# Nanobody swaps against a DUF4242 domain-containing protein

An isoleucine on a strand of the target, within reach of two nanobody loops, marks the site examined here. Beside it lie a short helix, an arginine and several acidic side chains. The target is a DUF4242 domain-containing protein from an Alphaproteobacteria bacterium, and the binder is a 124-residue nanobody with binding loops CDR1, CDR2 and CDR3.

Target sequence: MHLTEKAITENFDLLFYLEGKNAAGEAIWCYVTVPPDEVEVFLEQSAQPGFRPAEFADIVASGTGEPTDQEKDRLEDELGLERGVL

Starting nanobody: QVQLQESGGGLVQAGGSLRLSCTVSGRTDNLVGLGWFRQAAGKGREFVAAMSWVLEDTYHTDSVKGRFTISKDSAKNTMYLQMNSLKPEDTAVYYCAHDPRFRRIITAENFDNWGQGTQVTVSS

Predicted structure:
Amino acid sequence: MHLTEKAITENFDLLFYLEGKNAAGEAIWCYVTVPPDEVEVFLEQSAQPGFRPAEFADIVASGTGEPTDQEKDRLEDELGLERGVL
Amino acid sequence: QVQLQESGGGLVQAGGSLRLSCTVSGRTDNLVGLGWFRQAAGKGREFVAAMSWVLEDTYHTDSVKGRFTISKDSAKNTMYLQMNSLKPEDTAVYYCAHDPRFRRIITAENFDNWGQGTQVTVSS
């Protein structure tokens, strides 16, 4: 999966965006939050083959294709982020 | 809201097999984590198996690894629990549940929508 850091939430967790493909070859994405003191382990593990995001982070949204503006707006509201950050 | 309905419970002999189904309805466009829990008489709810819906990664408690398999059929919005090599200690009410935030340390407190449960009884 390809990983991008996106934001720091109102609870000071780091928000990452992950994208990849499922077994059928469909594009998939998820947003995850990681507590600051766990970020180093998360980043190390995210680079390994067979990385399983829910072992190291909270999955807070996921879907196929690309996230829509509505999905991003909803997540911004839930995580206390400014509109348009994502 | 997400709504969950279990089916497929029943009476089965030790060593036998059973497949539970969890049909998900209502607001199904944001599914994140789905899981199976069980509650034996006089005990609390115990984690059995869970999956990240979109990523399809699966997780099982140690006592069911190799015997139980969680899976899904996305077209039917249905999660399954295939239970093989059943033992009397697997006797419980089985619940499916949804967690809007999903992490590997899986506890009942993380899940906010629950089915009504289906009884599984394994006779010796």

Numbering is sequential along each chain and follows no antibody scheme. Every structure and binding outcome here is a computed prediction, with nothing measured. Each mutant is built on the running best and compared with it.

## Arg104 to Lys

In the starting nanobody, Arg104 of CDR3 rests against Glu55 in the target's short helix. With lysine here, the mutant is predicted to bind more tightly and becomes the running best.

Lys104 forms a salt bridge with target Glu38, lies along Glu55, Phe56 and Ala57, and makes a backbone hydrogen bond to Asp58. Its slimmer tip probably fits this acidic patch better. Binder Arg27 also loses an unfavorable approach to target Arg74.

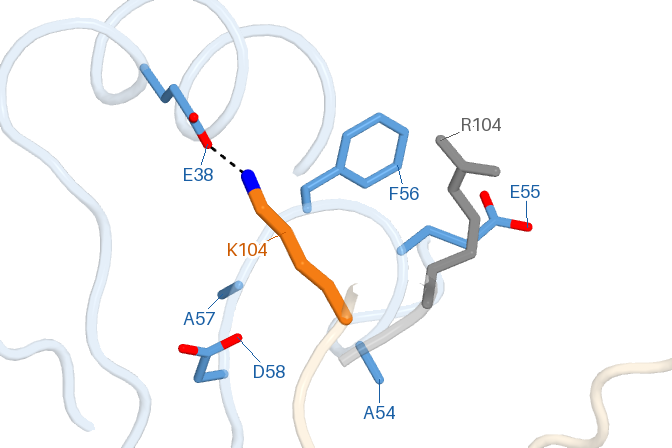
Arg104 to Lys near target Glu38, Glu55 and Asp58, with the old side chain gray, the new one orange and target residues blue. The close-ups each come from a single predicted structure, whose polar contacts are dashed; a bond that most other predictions lack is treated as absent in the text.

## Val54 to Pro

Val54 in CDR2 covers the target's strand residues Ile28, Ser62 and Gly63. The proline swap is predicted to be deleterious.

Pro54 keeps Ser62 and Gly63 and gains a backbone hydrogen bond to target Asn22, but loses Ile28. That lost hydrophobic contact may explain the cost, along with a renewed approach of binder Arg27 to target Arg74.

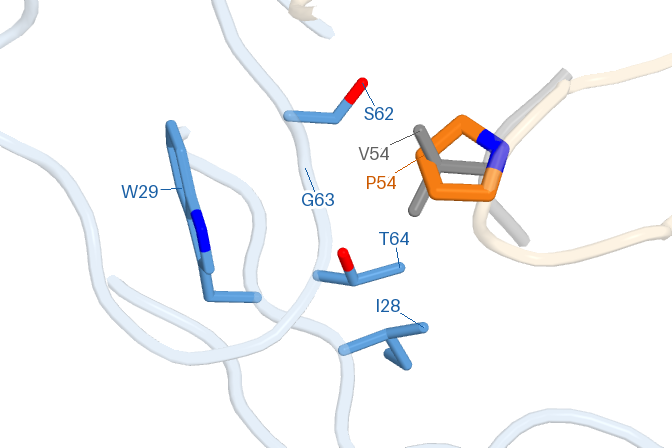
Val54 to Pro beside target Ile28, Ser62 and Gly63.

## Tyr59 to Lys and Pro100 to Gln

Tyr59 in CDR2 contacts target Arg52 and Ala54, while Pro100 in CDR3 only grazes target Val60. The double mutant is a better predicted binder, and both swaps enter the running best.

Lys59 stays against Ala54 and hydrogen-bonds to its backbone, whereas Gln100 remains peripheral. The new bond is a plausible source of the gain, but neither swap is tested alone.

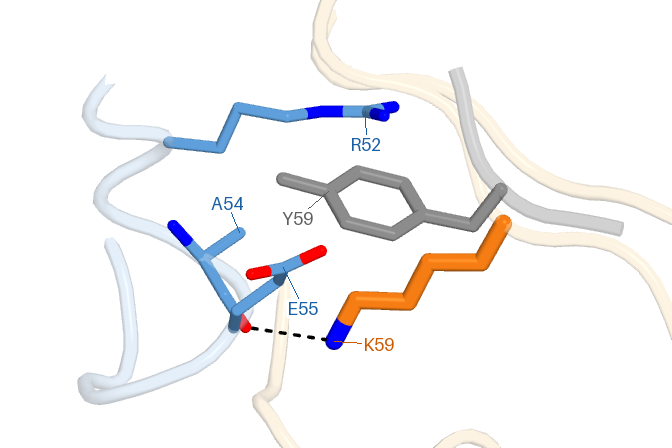
Tyr59 to Lys near target Arg52, Ala54 and Glu55.

## Gln100 to Lys

The binder's Gln100 has only a glancing contact with target Val60. Replacing it with lysine is predicted to be neutral, so glutamine stays. Lys100 is just as distant, which suggests that the added charge has no partner within reach.

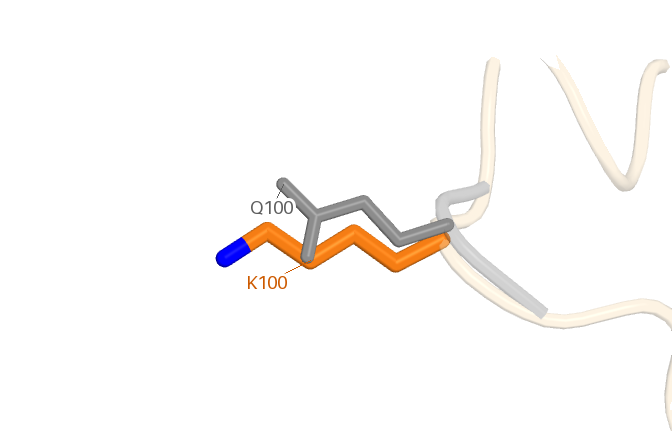
Gln100 to Lys, with no target residue close enough to be drawn.

## Ser52 to Asn

Ser52 in CDR2 brushes Ile59, the target's strand isoleucine. Predicted binding is essentially unchanged with asparagine, and the swap is not kept.

Asn52 sits more firmly against Ile59 and hydrogen-bonds to target Ser62. The cost of taking a polar amide out of water may offset these gains.

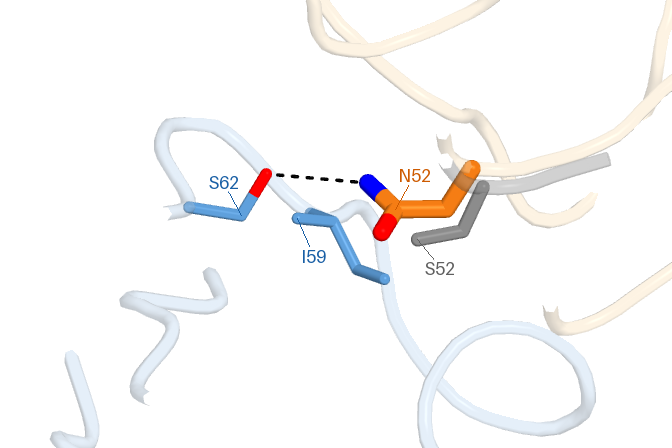
Ser52 to Asn beside target Ile59 and Ser62.

## Phe102 to Glu

Phe102 in CDR3 lays its ring against target Ala54 and Ile59, and its backbone hydrogen-bonds to that of Ile59. The glutamate mutant is predicted to bind far more weakly.

Glu102 retains these contacts, so the likely problem is their chemistry: a carboxylate now occupies a nonpolar surface, on a target that is already acidic.

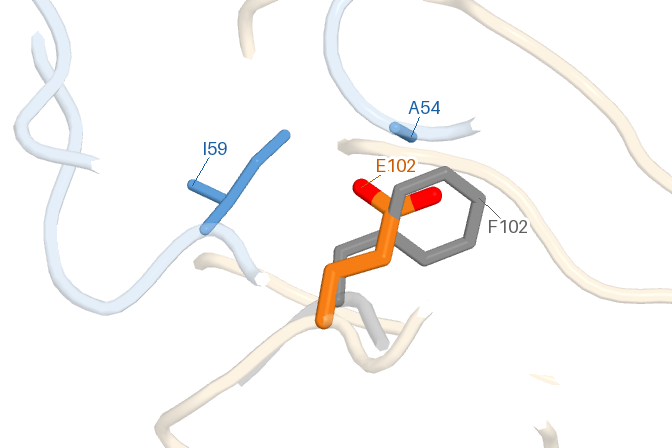
Phe102 to Glu against target Ala54 and Ile59.

## Arg101 to Gly and Phe102 to Lys

Arg101 in CDR3 leans on target Val60, next to the ring of Phe102 on Ala54 and Ile59. Swapping both gives a much poorer predicted binder.

No reliable bound arrangement emerges, so new contacts cannot be assigned. Glycine may loosen the loop and lysine may suit the nonpolar surface badly, but their effects cannot be separated.

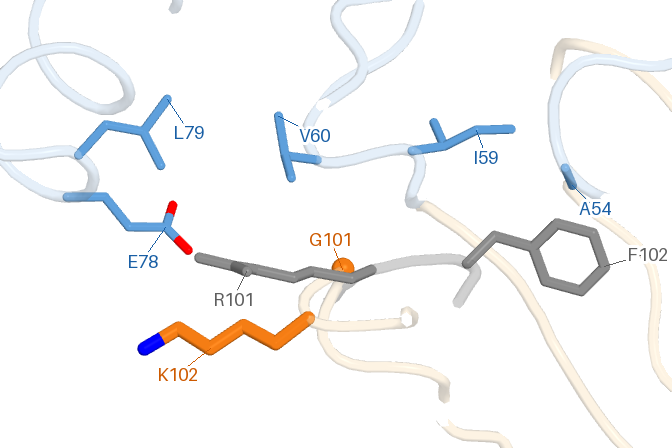
Arg101 to Gly and Phe102 to Lys, laid onto the earlier design's pose near target Ala54, Ile59 and Val60.

## Val32 to His

In the running best, Val32 of CDR1 lightly touches target Ile59 and Ser62. Histidine is predicted to weaken binding.

His32 keeps only the faint contact with Ser62. A larger, more polar ring may fit poorly beside Ile59, although such light contacts offer little evidence.

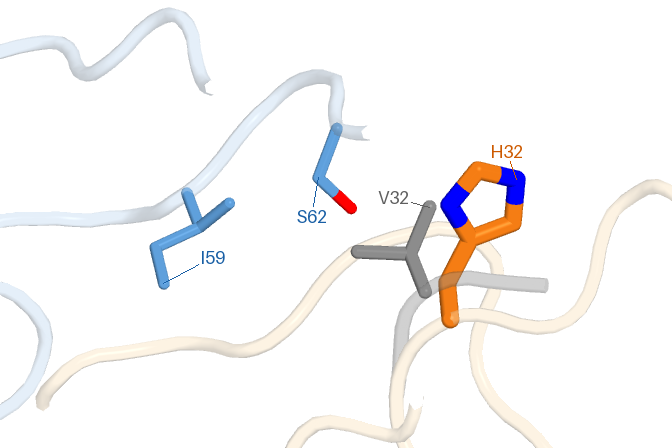
Val32 to His near target Ile59 and Ser62.

## Leu31 to Ser

Leu31, also in CDR1, just reaches target Ser62. The serine mutant is a poorer predicted binder.

Ser31 has no persistent target contact. Binder Asp29 gains a salt bridge with target Arg74 but also approaches the like-charged Glu71. These changes do not clearly explain the result; leucine may help hold the loop's shape.

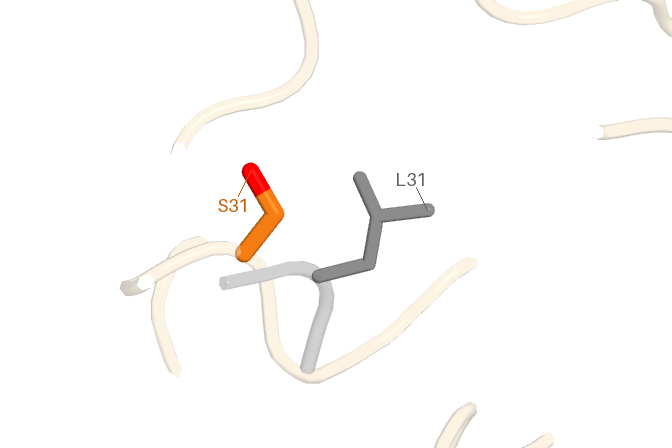
Leu31 to Ser, with no target residue near enough to be drawn.

## Thr58 to Trp

Thr58 in CDR2 makes a backbone hydrogen bond to Arg52, in a target loop. Tryptophan makes little difference to predicted binding, and threonine is retained.

Trp58 preserves the bond and adds no contact of its own, which suggests that side-chain size matters little here.

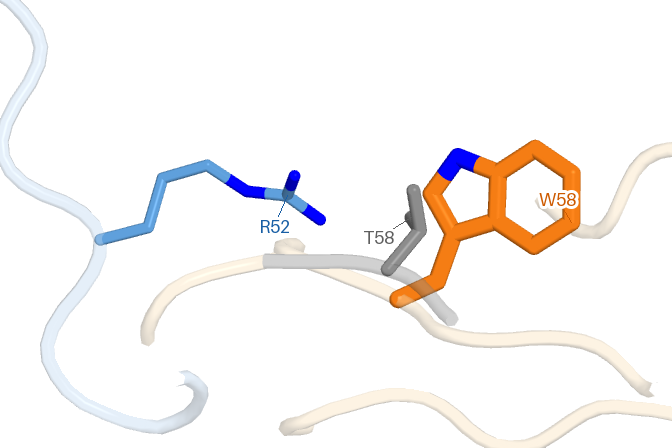
Thr58 to Trp beside target Arg52.

## Lys59 to Leu

The binder's Lys59 contacts target Ala54 and hydrogen-bonds to its backbone. With leucine, the nanobody is predicted to bind much more weakly.

Leu59 loses steady contact with the target, and although binder Asp57 picks up interactions with Ala54, they do not compensate. Leucine probably lacks the reach of both tyrosine and lysine, and it has no polar tip.

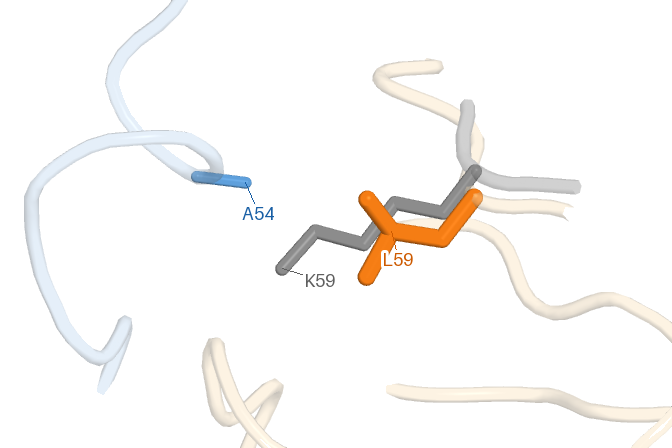
Lys59 to Leu near target Ala54.

## Phe102 to Tyr

The binder's Phe102 still spans target Ala54 and Ile59, with its backbone bonded to Ile59. The tyrosine swap is predicted to be beneficial and joins the running best.

Tyr102 makes the same contacts. The preserved ring presumably suits the surface as before, but no new interaction accounts for the hydroxyl's advantage.

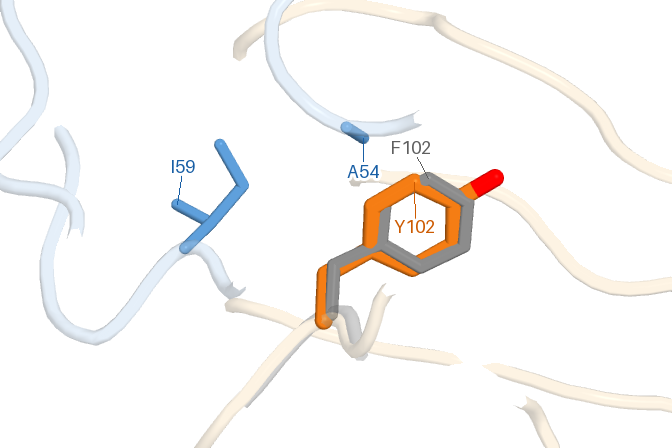
Phe102 to Tyr against target Ala54 and Ile59.

## Lys104 to Ser

The binder's Lys104 pairs with target Glu38, lies along Glu55 and Phe56, and makes a backbone hydrogen bond to Asp58. Shortening it to serine is predicted to be deleterious.

Ser104 keeps the backbone bond and adds a hydrogen bond to Asp58, but gives up the salt bridge and the helix contacts. Since arginine also trails lysine, the site seems to reward a particular fit as well as positive charge.

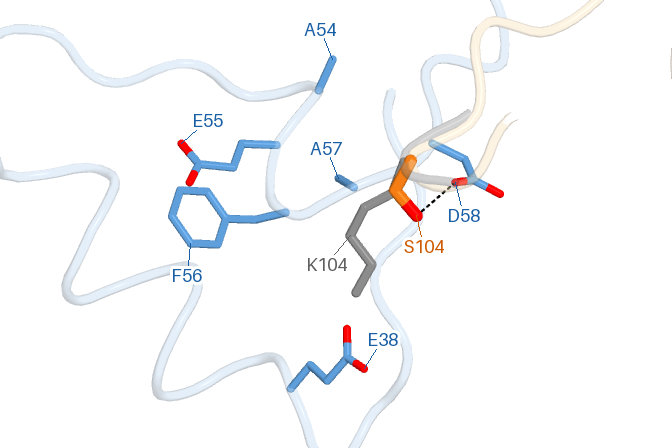
Lys104 to Ser near target Glu38, Glu55, Phe56 and Asp58.

## Leu55 to Tyr and Arg103 to Glu

Leu55 in CDR2 now touches target Cys30 and Ile59, while Arg103 in CDR3 lies against target Asp58. This mutant is predicted to bind more weakly.

Tyr55 extends its contacts to target Met1, Ile28 and Pro53, but Glu103 brings a negative charge close to Asp58. Repulsion may outweigh the broader packing, though the tyrosine could itself be unfavorable.

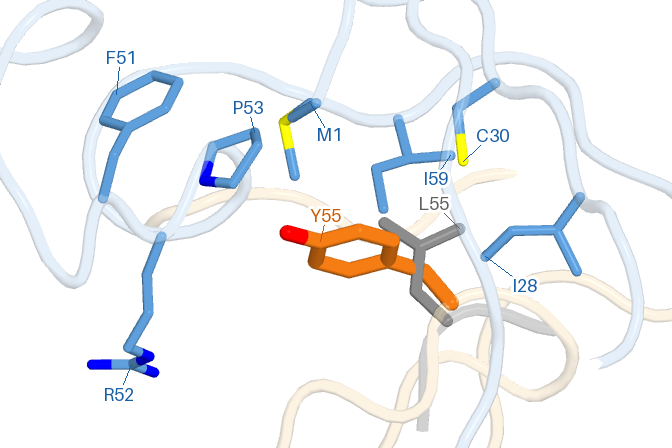
Leu55 to Tyr among target Met1, Ile28, Cys30, Pro53 and Ile59.

## Leu55 to Val and Tyr102 to Trp

The binder's Leu55 meets target Cys30 and Ile59, and its Tyr102 covers target Ala54 and Ile59. Together, the swaps are predicted to be strongly deleterious.

Both new residues keep those contacts, and Trp102 adds a hydrogen bond to the Ala54 backbone. However, binder Lys59 loses its hold on Ala54, and binder Thr58 loses its bond to target Arg52. The larger ring may displace CDR2, but the smaller valine could also contribute.

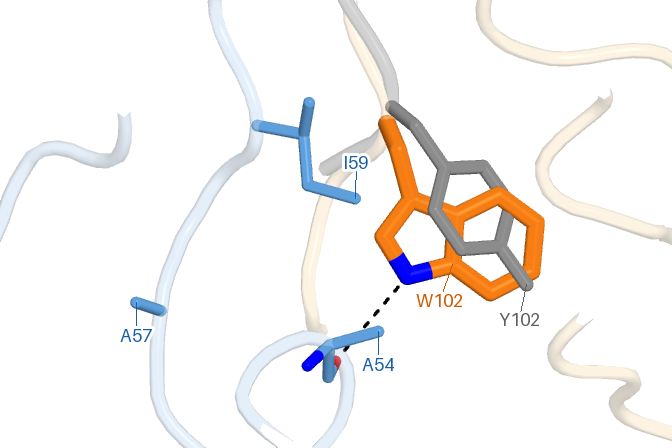
Tyr102 to Trp near target Ala54, Ala57 and Ile59.

## Asp57 to Ile

Asp57 in CDR2 forms a salt bridge with target Arg52 and touches target Ala54. The isoleucine mutant is a far poorer predicted binder.

Ile57 contacts both residues but cannot pair with the arginine's charge. Losing that pairing is the likeliest cause.

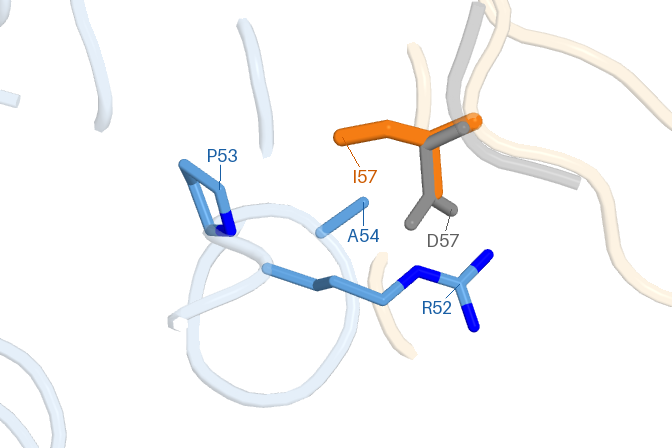
Asp57 to Ile beside target Arg52, Pro53 and Ala54.

## The final design

The best design overall carries Tyr59 to Lys, Pro100 to Gln, Phe102 to Tyr and Arg104 to Lys. It is predicted to bind far more tightly than the starting nanobody, and its interface is modelled with confidence.

Final nanobody: QVQLQESGGGLVQAGGSLRLSCTVSGRTDNLVGLGWFRQAAGKGREFVAAMSWVLEDTKHTDSVKGRFTISKDSAKNTMYLQMNSLKPEDTAVYYCAHDQRYRKIITAENFDNWGQGTQVTVSS

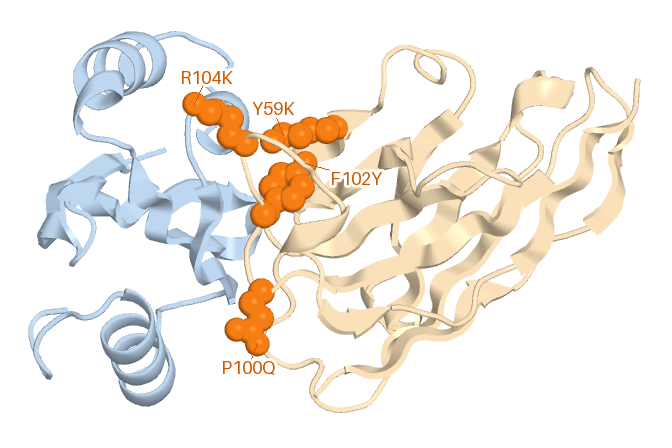
The final complex, with the target pale blue, the binder pale orange and side chains that differ from the start as orange spheres.

## What the predictions favor

The predictions favor a nonpolar center flanked by matched polar groups. At the center, binder position 102 prefers tyrosine, then phenylalanine, over target Ala54 and Ile59, with its backbone bonded to Ile59. The binder's Val32, Val54 and Leu55 extend the hydrophobic coverage across target Ile28, Cys30 and Ile59, and Leu31 is worth keeping despite its light contact.

Around this center, the favored binder residues are Asp57 for target Arg52, Lys59 for the target's Ala54 backbone and Lys104 for target Glu38. The best design also retains Arg101 and Arg103 against target Val60 and Asp58, though neither is tested alone. Binder positions 52, 58 and 100 tolerate the alternatives tried.

The binder swaps to avoid are glutamate at 102, leucine at 59, isoleucine at 57, serine at 31 or 104, proline at 54 and histidine at 32. Lysine or tryptophan at 102 and glutamate at 103 are suspect, but appear only in double mutants. On this target, extra contacts alone do not ensure tighter predicted binding.